# Side-chain replacements in a nanobody against a MarR-type protein

The target is an HTH marR-type domain-containing protein from Actinomycetota.

Target sequence: MTEDELVAGWRDLLSRYHHTWCALDKALRDGHELGASEFEVLDHLAESPCDKPALRMQELGASVHLSQSALSRVVARMEAEGLVSRAMCATDRRGIYVELTEDGRKRHAEAIATHRSVLAAKLA

Starting nanobody, numbered sequentially along the chain: QVQLVESGGGLVQAEGSLRLSCLVSGDLLSSNAVGWYRQAPGKQREFVARINKLGEPFYADSVRGRFTISKDNSKKTLYLQMGSLQPEDTAVYYCRLKADEIYWGQGTQVTVSS

Backbone model:
Amino acid sequence: MTEDELVAGWRDLLSRYHHTWCALDKALRDGHELGASEFEVLDHLAESPCDKPALRMQELGASVHLSQSALSRVVARMEAEGLVSRAMCATDRRGIYVELTEDGRKRHAEAIATHRSVLAAKLA
Amino acid sequence: QVQLVESGGGLVQAEGSLRLSCLVSGDLLSSNAVGWYRQAPGKQREFVARINKLGEPFYADSVRGRFTISKDNSKKTLYLQMGSLQPEDTAVYYCRLKADEIYWGQGTQVTVSS
Repeated sequence: MTEDELVAGWRDLLSRYHHTWCALDKALRDGHELGASEFEVLDHLAESPCDKPALRMQELGASVHLSQSALSRVVARMEAEGLVSRAMCATDRRGIYVELTEDGRKRHAEAIATHRSVLAAKLA
Repeated sequence: QVQLVESGGGLVQAEGSLRLSCLVSGDLLSSNAVGWYRQAPGKQREFVARINKLGEPFYADSVRGRFTISKDNSKKTLYLQMGSLQPEDTAVYYCRLKADEIYWGQGTQVTVSS
């Protein structure tokens, strides 16, 4: 693979990512009052295998590809909306867990079809 | 400044009906998601109904088929028509607007007697 082919491939990936992300963000905001990042948080929390859908902030940040400071701002907004809540982990001095509330679970269930439809239209 | 003023609450017998109103300041009603939440004594505030930015209504399972949300942009008013009321619908009902920030009204009391 030439350097030119590598760079062109990278730019194609960035373009597809950007257009898909913008489409997701618009559809989710218009239909479900969620940003694309907020939906990613809900989606990952809903996938949690625990008896309570919860993830540590460090794990969640890695999963949604946000810095801890950016994630903290997203989580704070979602908590103010009643979609998630934070809890301290008793066994981890710096371990803050984010858990899905009942309203958060319902909003995720409402929005998932919109999210998957946009993915299908943009990536399939 | 954003203001939301609920009205129409009161005491009603079971199986009765009530219509709540929420007056929304400015032109915010037409372009933002708006809805109703309620809080019963000793419970957390819970979702009741909303209209999204596309005008589509959503309802909590507990009220689907009994409550109807609507709005009149010319009167700057959001409505909740509540039918087949039961004692478990007793709560303070809050109007909510989602713009750049979330705004809440002060609430109106609905009491359903058995």

All structures and binding effects described here are inferred by computation rather than measured.

## F58D

F58D on this target: a probable large impairment of binding. In the starting design, F58 of the binder's CDR2 rests against target E110, whereas the aspartate variant has no reliably predicted pose. Trading a broad ring for a negative charge beside a glutamate plausibly both removes packing and adds repulsion.

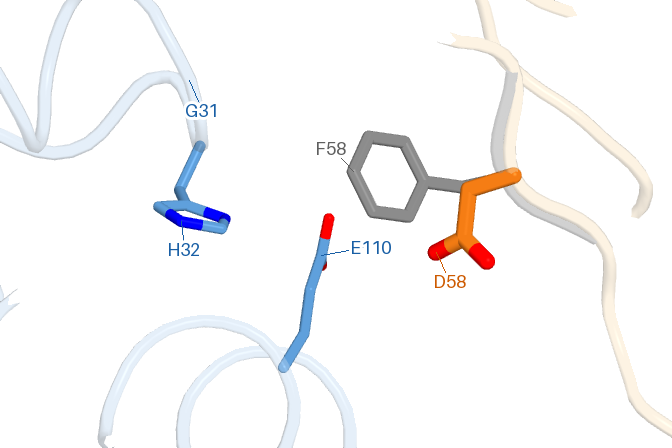
F58D overlaid on the earlier pose, with the old side chain gray, the new one orange, and target G31, H32 and E110 blue. Only one of the repeated predictions is pictured each time, with dashes for its possible hydrogen bonds; the text counts only contacts that most of the models share.

## L54K

If L54K is introduced, the predicted verdict for binding is severe impairment. Binder L54, also in CDR2, lies against target D30. Lysine might seem a natural partner for that acid, yet the variant cannot be placed with confidence. The leucine's nonpolar contact may matter more, since binder K53 already pairs with the charge.

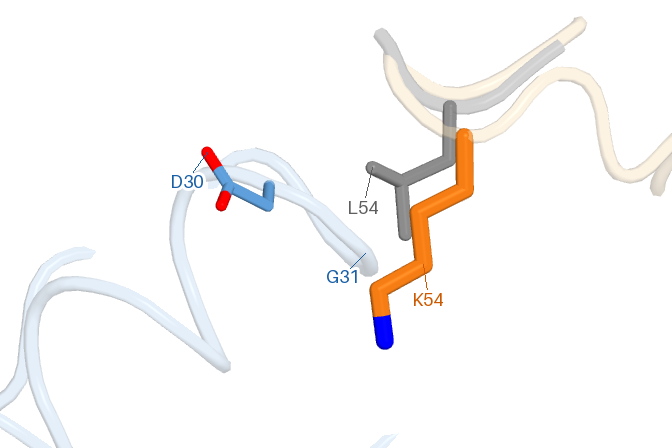
L54K beside target D30 and G31.

## L54Q+F58S+I102N

The computed change in binding for L54Q+F58S+I102N is a large decrease. The three original side chains touch target D30, E110 and E81, respectively, and with all three made polar no convincing complex emerges. Lost packing is a likely cause, but no single replacement can be blamed.

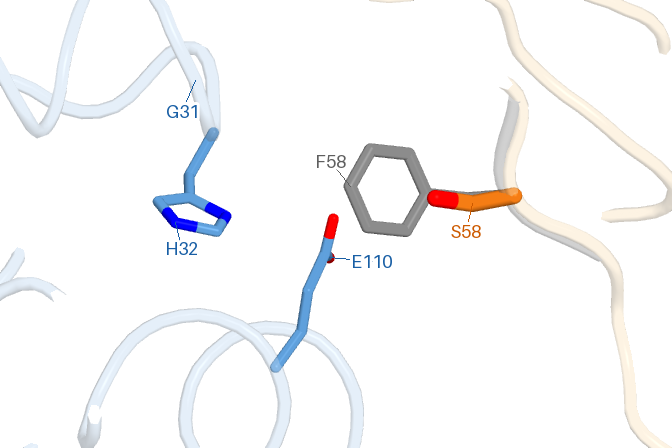
F58S overlaid on the earlier pose, near target G31, H32 and E110.

## A33R

A33R probably impairs binding severely. The small A33 in the binder's CDR1 sits against target E33, and arginine here leaves the binding mode uncertain. Although the charges are complementary, there may be too little room for so long a side chain.

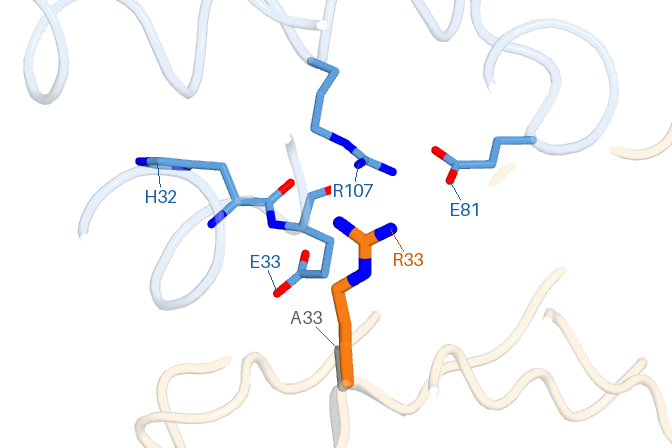
A33R overlaid on the earlier pose, among target H32, E33, E81 and R107.

## S31T

If S31T is introduced, binding is expected to stay about the same. Neither serine nor threonine at this CDR1 position keeps a consistent contact with the target, so the added methyl group appears to have little to act on. The starting design remains the current lead.

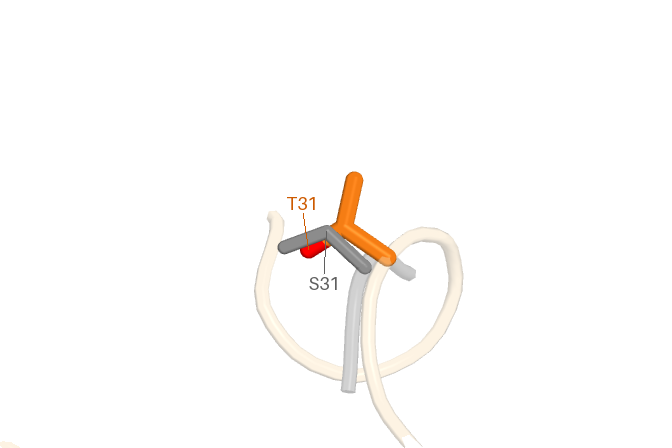
S31T, with no target residue close enough to be drawn.

## R50S

For R50S, the modelled change in binding is a steep decrease. R50 in the binder's CDR2 forms salt bridges with target E33 and E110 and lies against target R107 despite their like charges. Serine has neither the reach nor the charge to join the two acids, which may explain why the variant finds no dependable pose.

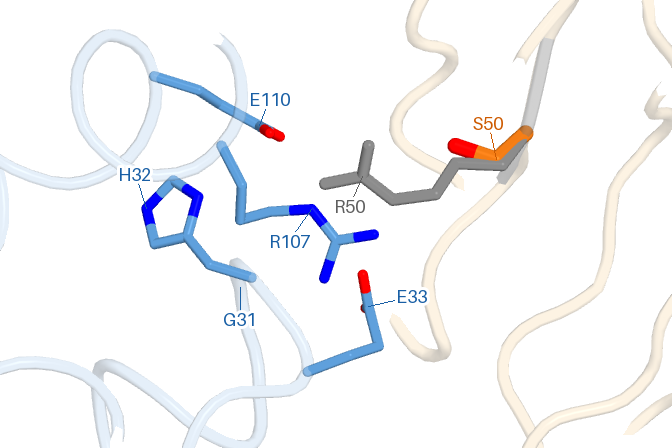
R50S overlaid on the earlier pose, with target G31, H32, E33, R107 and E110.

## I102S

I102S on this target: a probable improvement. The isoleucine in CDR3 merely leans on target E81, whereas serine hydrogen-bonds to it, and a small hydroxyl plausibly suits a carboxylate better than a hydrocarbon does. Salt bridges also appear between binder R96 and target E81, and between binder D61 and target K106. This variant becomes the current lead.

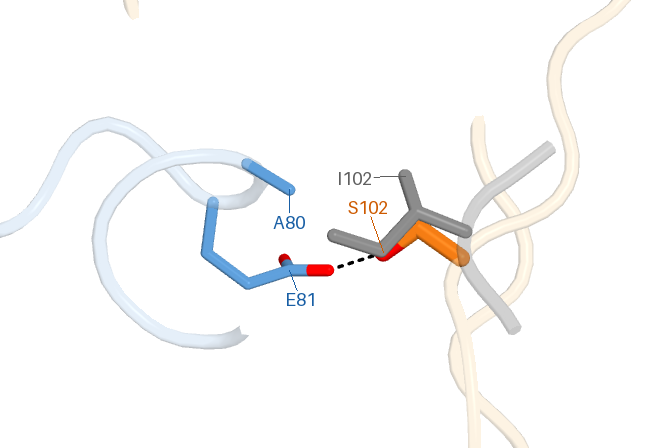
I102S beside target A80 and E81.

## R50Q

If R50Q is introduced, predicted binding falls far below that of the current lead. Glutamine is longer than serine but still cannot replace arginine's salt bridges to target E33 and E110, and the pose is again uncertain. The two replacements together suggest that polarity alone is insufficient here.

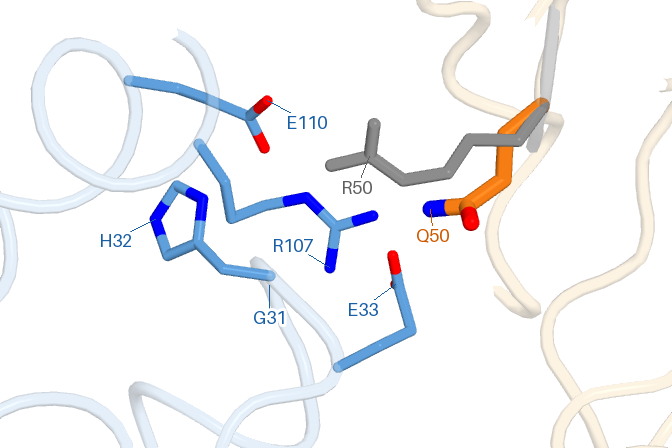
R50Q overlaid on the earlier pose, with target E33, R107 and E110 among its neighbours.

## K98R

The computed change in binding for K98R is a large increase. Lysine at this CDR3 position touches target E33 and E81 and forms a salt bridge with the latter. Arginine keeps that bridge and the contact with target E33, while adding a bridge to target E38 and a hydrogen bond to the backbone of target E33. Its flat guanidinium group can donate hydrogen bonds in several directions, which apparently outweighs the nearby positive charges of target R29 and R77.

The binder's framework also engages: Y37 meets target E81 and hydrogen-bonds to target R107, while Q44 bonds to the backbone of target E79. K98R joins I102S in the current lead.

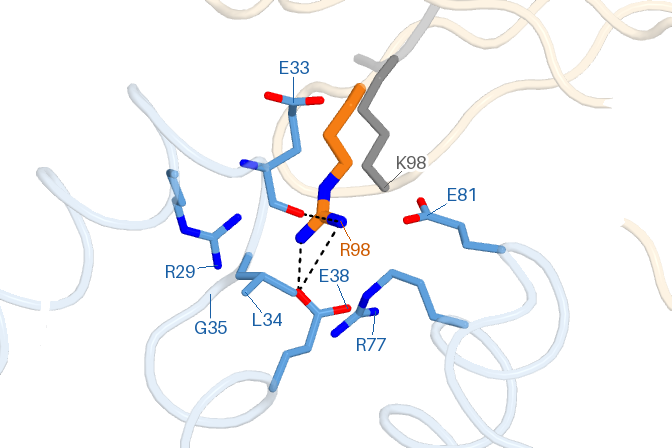
K98R among target R29, E33, E38, R77 and E81.

## L54P+D100F+E101P

L54P+D100F+E101P probably brings a major impairment. In the current lead, binder L54 contacts target D30, while in CDR3 D100 grazes target R29 and E101 forms a salt bridge with target R77. The variant yields no trustworthy pose. It removes the bridging acid, and its prolines may distort two loops, but these effects cannot be separated.

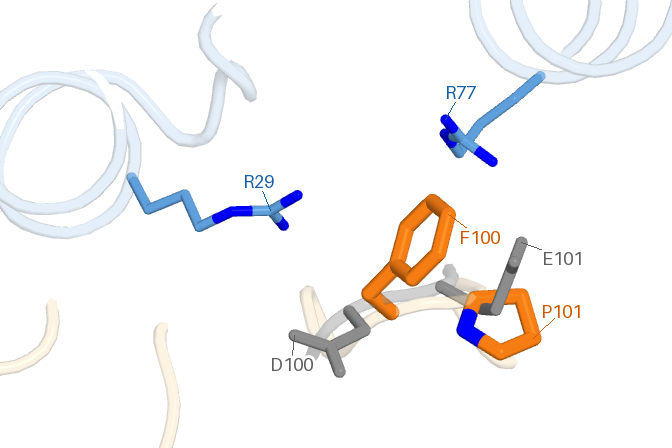
D100F and E101P overlaid on the earlier pose, near target R29 and R77.

## R98Y

If R98Y is introduced, the predicted verdict is much weaker binding. Tyrosine still touches target E33 but loses the backbone hydrogen bond there and the salt bridges to target E38 and E81. The contacts gained by binder Y37 and Q44 disappear too. Neutral bulk seems a poor substitute for arginine among these acids.

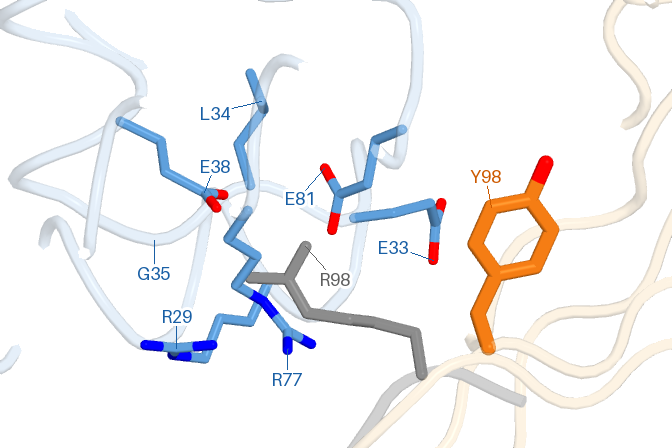
R98Y among target R29, E33, E38, R77 and E81.

## A33G+P57L+E101D

For A33G+P57L+E101D, the modelled change in binding is an increase. Binder G33 only brushes target E33, where alanine made firmer contact. Position 57 in CDR2 has no lasting target contact before or after, and binder D101 keeps the salt bridge to target R77 with a shorter side chain. These contacts do not explain the gain, and no one replacement can take the credit. All three are carried into the current lead.

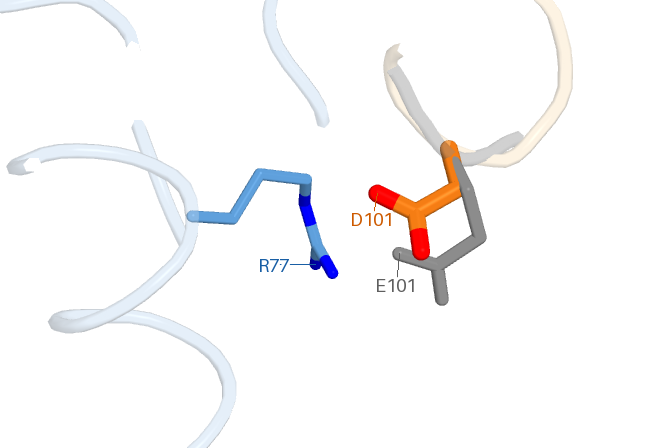
E101D beside target R77.

## D100W

D100W on this target: a probable wash. Binder residue 100 hydrogen-bonds to target R29 through its own backbone, so the bond survives the replacement. Tryptophan also lies against that arginine, without an evident net benefit, and the current lead keeps its aspartate.

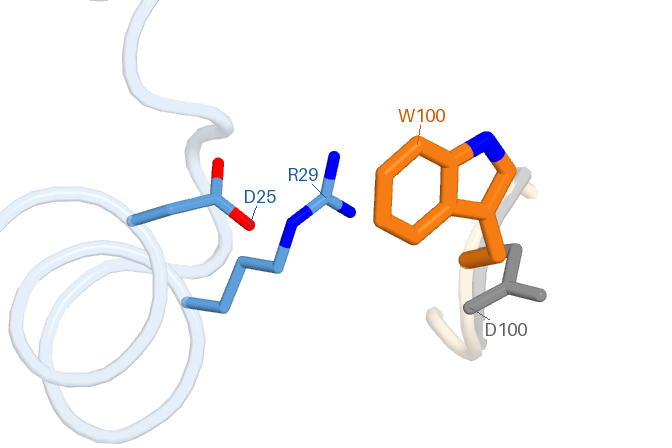
D100W near target D25 and R29.

## D101G

If D101G is introduced, binding is expected to weaken. The salt bridge to target R77 is lost, and glycine makes no stable contact in its place. Unlike the neighbouring aspartate at binder position 100, this acid appears to contribute through its side chain.

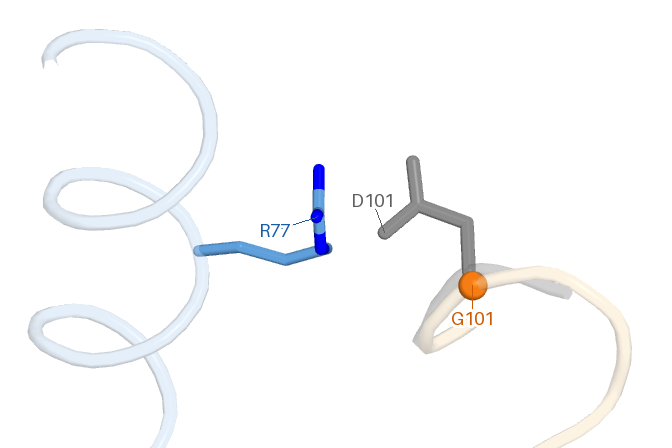
D101G beside target R77.

## R98K

The computed change in binding for R98K is a large decrease. The restored lysine retains only the contact with target E33, without arginine's salt bridges or backbone hydrogen bond. In CDR2, binder R50 no longer rests against target E33, and binder K53 loses its backbone bond to target D30. Positive charge alone seems insufficient at position 98.

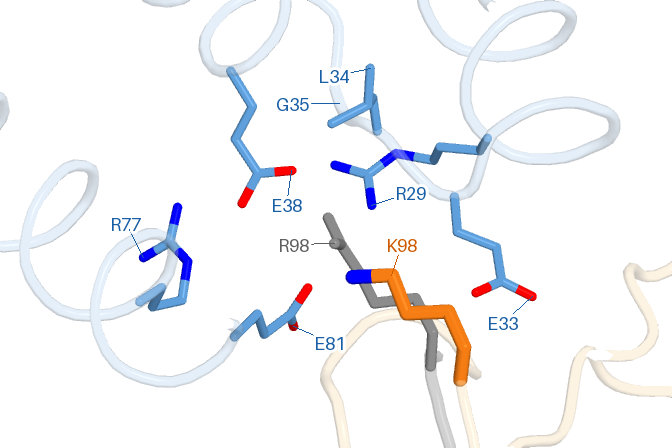
R98K among target R29, E33, E38, R77 and E81.

## R98N

R98N probably impairs binding. Asparagine likewise keeps only the contact with target E33. Binder Y37 gains a hydrogen bond to target E81, and binder R96 settles against that acid but loses its salt bridge to target E33. The links from binder D100 to target R29 and from binder D101 to target R77 also go. The new contacts may partly explain why the predicted loss is smaller than with lysine.

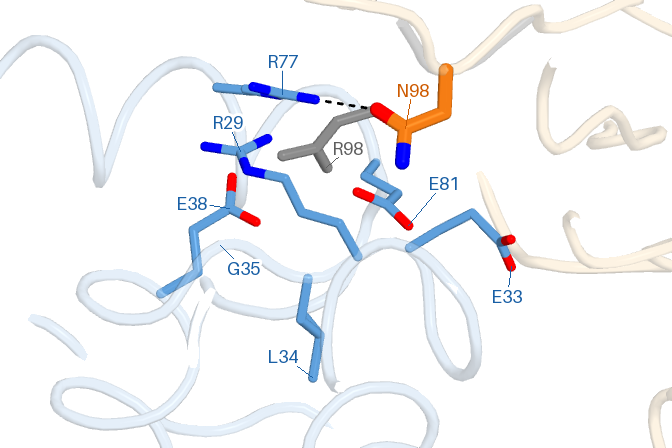
R98N among target R29, E33, E38, R77 and E81.

## R98N+D100S+D101E

If R98N+D100S+D101E is introduced, the predicted verdict is severe impairment. Binder N98 again touches only target E33, S100 skims target R29 without the backbone bond, and E101 fails to hold target R77. Binder R96 gains contact with target E81 but loses its bridge to target E33, while binder Y37 and S102 both let go of target E81.

Glutamate at position 101 forms its salt bridge in an earlier lead containing R98, so its failure here probably depends on the surrounding loop. The current lead stands.

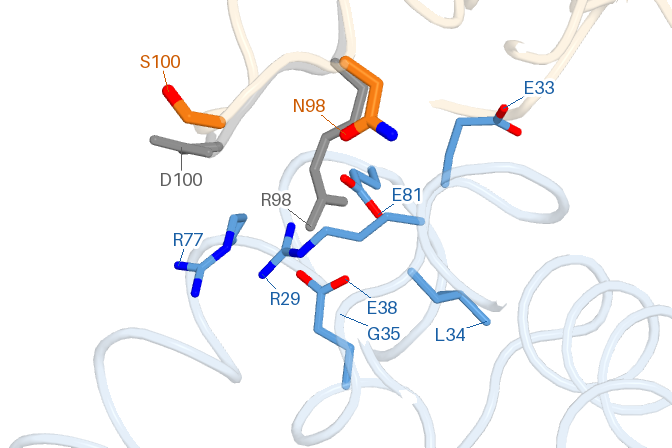
R98N and D100S among target R29, E33, E38, R77 and E81.

## The final design

The best design overall carries A33G+P57L+K98R+E101D+I102S. It has a confidently modelled interface and is predicted to bind far better than the starting nanobody.

Final sequence: QVQLVESGGGLVQAEGSLRLSCLVSGDLLSSNGVGWYRQAPGKQREFVARINKLGELFYADSVRGRFTISKDNSKKTLYLQMGSLQPEDTAVYYCRLRADDSYWGQGTQVTVSS

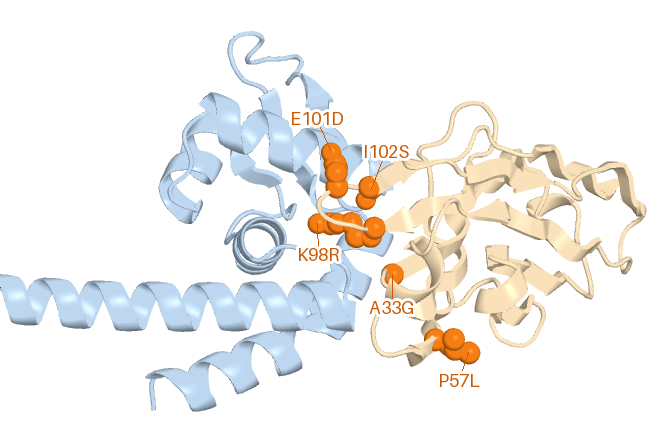
The whole final complex, with the target pale blue, the binder pale orange and the side chains that differ from the start shown as orange spheres.

## What this target wants from a binder

The predictions favor arginines placed where each can join two acids on this largely acidic site. Binder R98 spans target E38 and E81, and binder R50 spans target E33 and E110. Every alternative tried at either position lowers predicted binding, including lysine at 98. Binder R96 similarly links target E33 and E81, although no variant tests it.

Around these anchors, the predictions favor a small hydrogen-bonding serine at binder position 102, facing target E81, and an acid at 101, facing target R77. They also favor keeping the nonpolar L54 and F58 of the binder against target D30 and E110, and a small residue at binder position 33. Positions 31 and 100 each tolerate the single replacement tried.

The changes to avoid are those that remove the bridging arginines, strip the acid from position 101 or put charges on the CDR2 packing residues. Adding a positive charge merely because a target acid is close, as in A33R and L54K, is also disfavored: charge appears to help only where the side chain's size and geometry fit.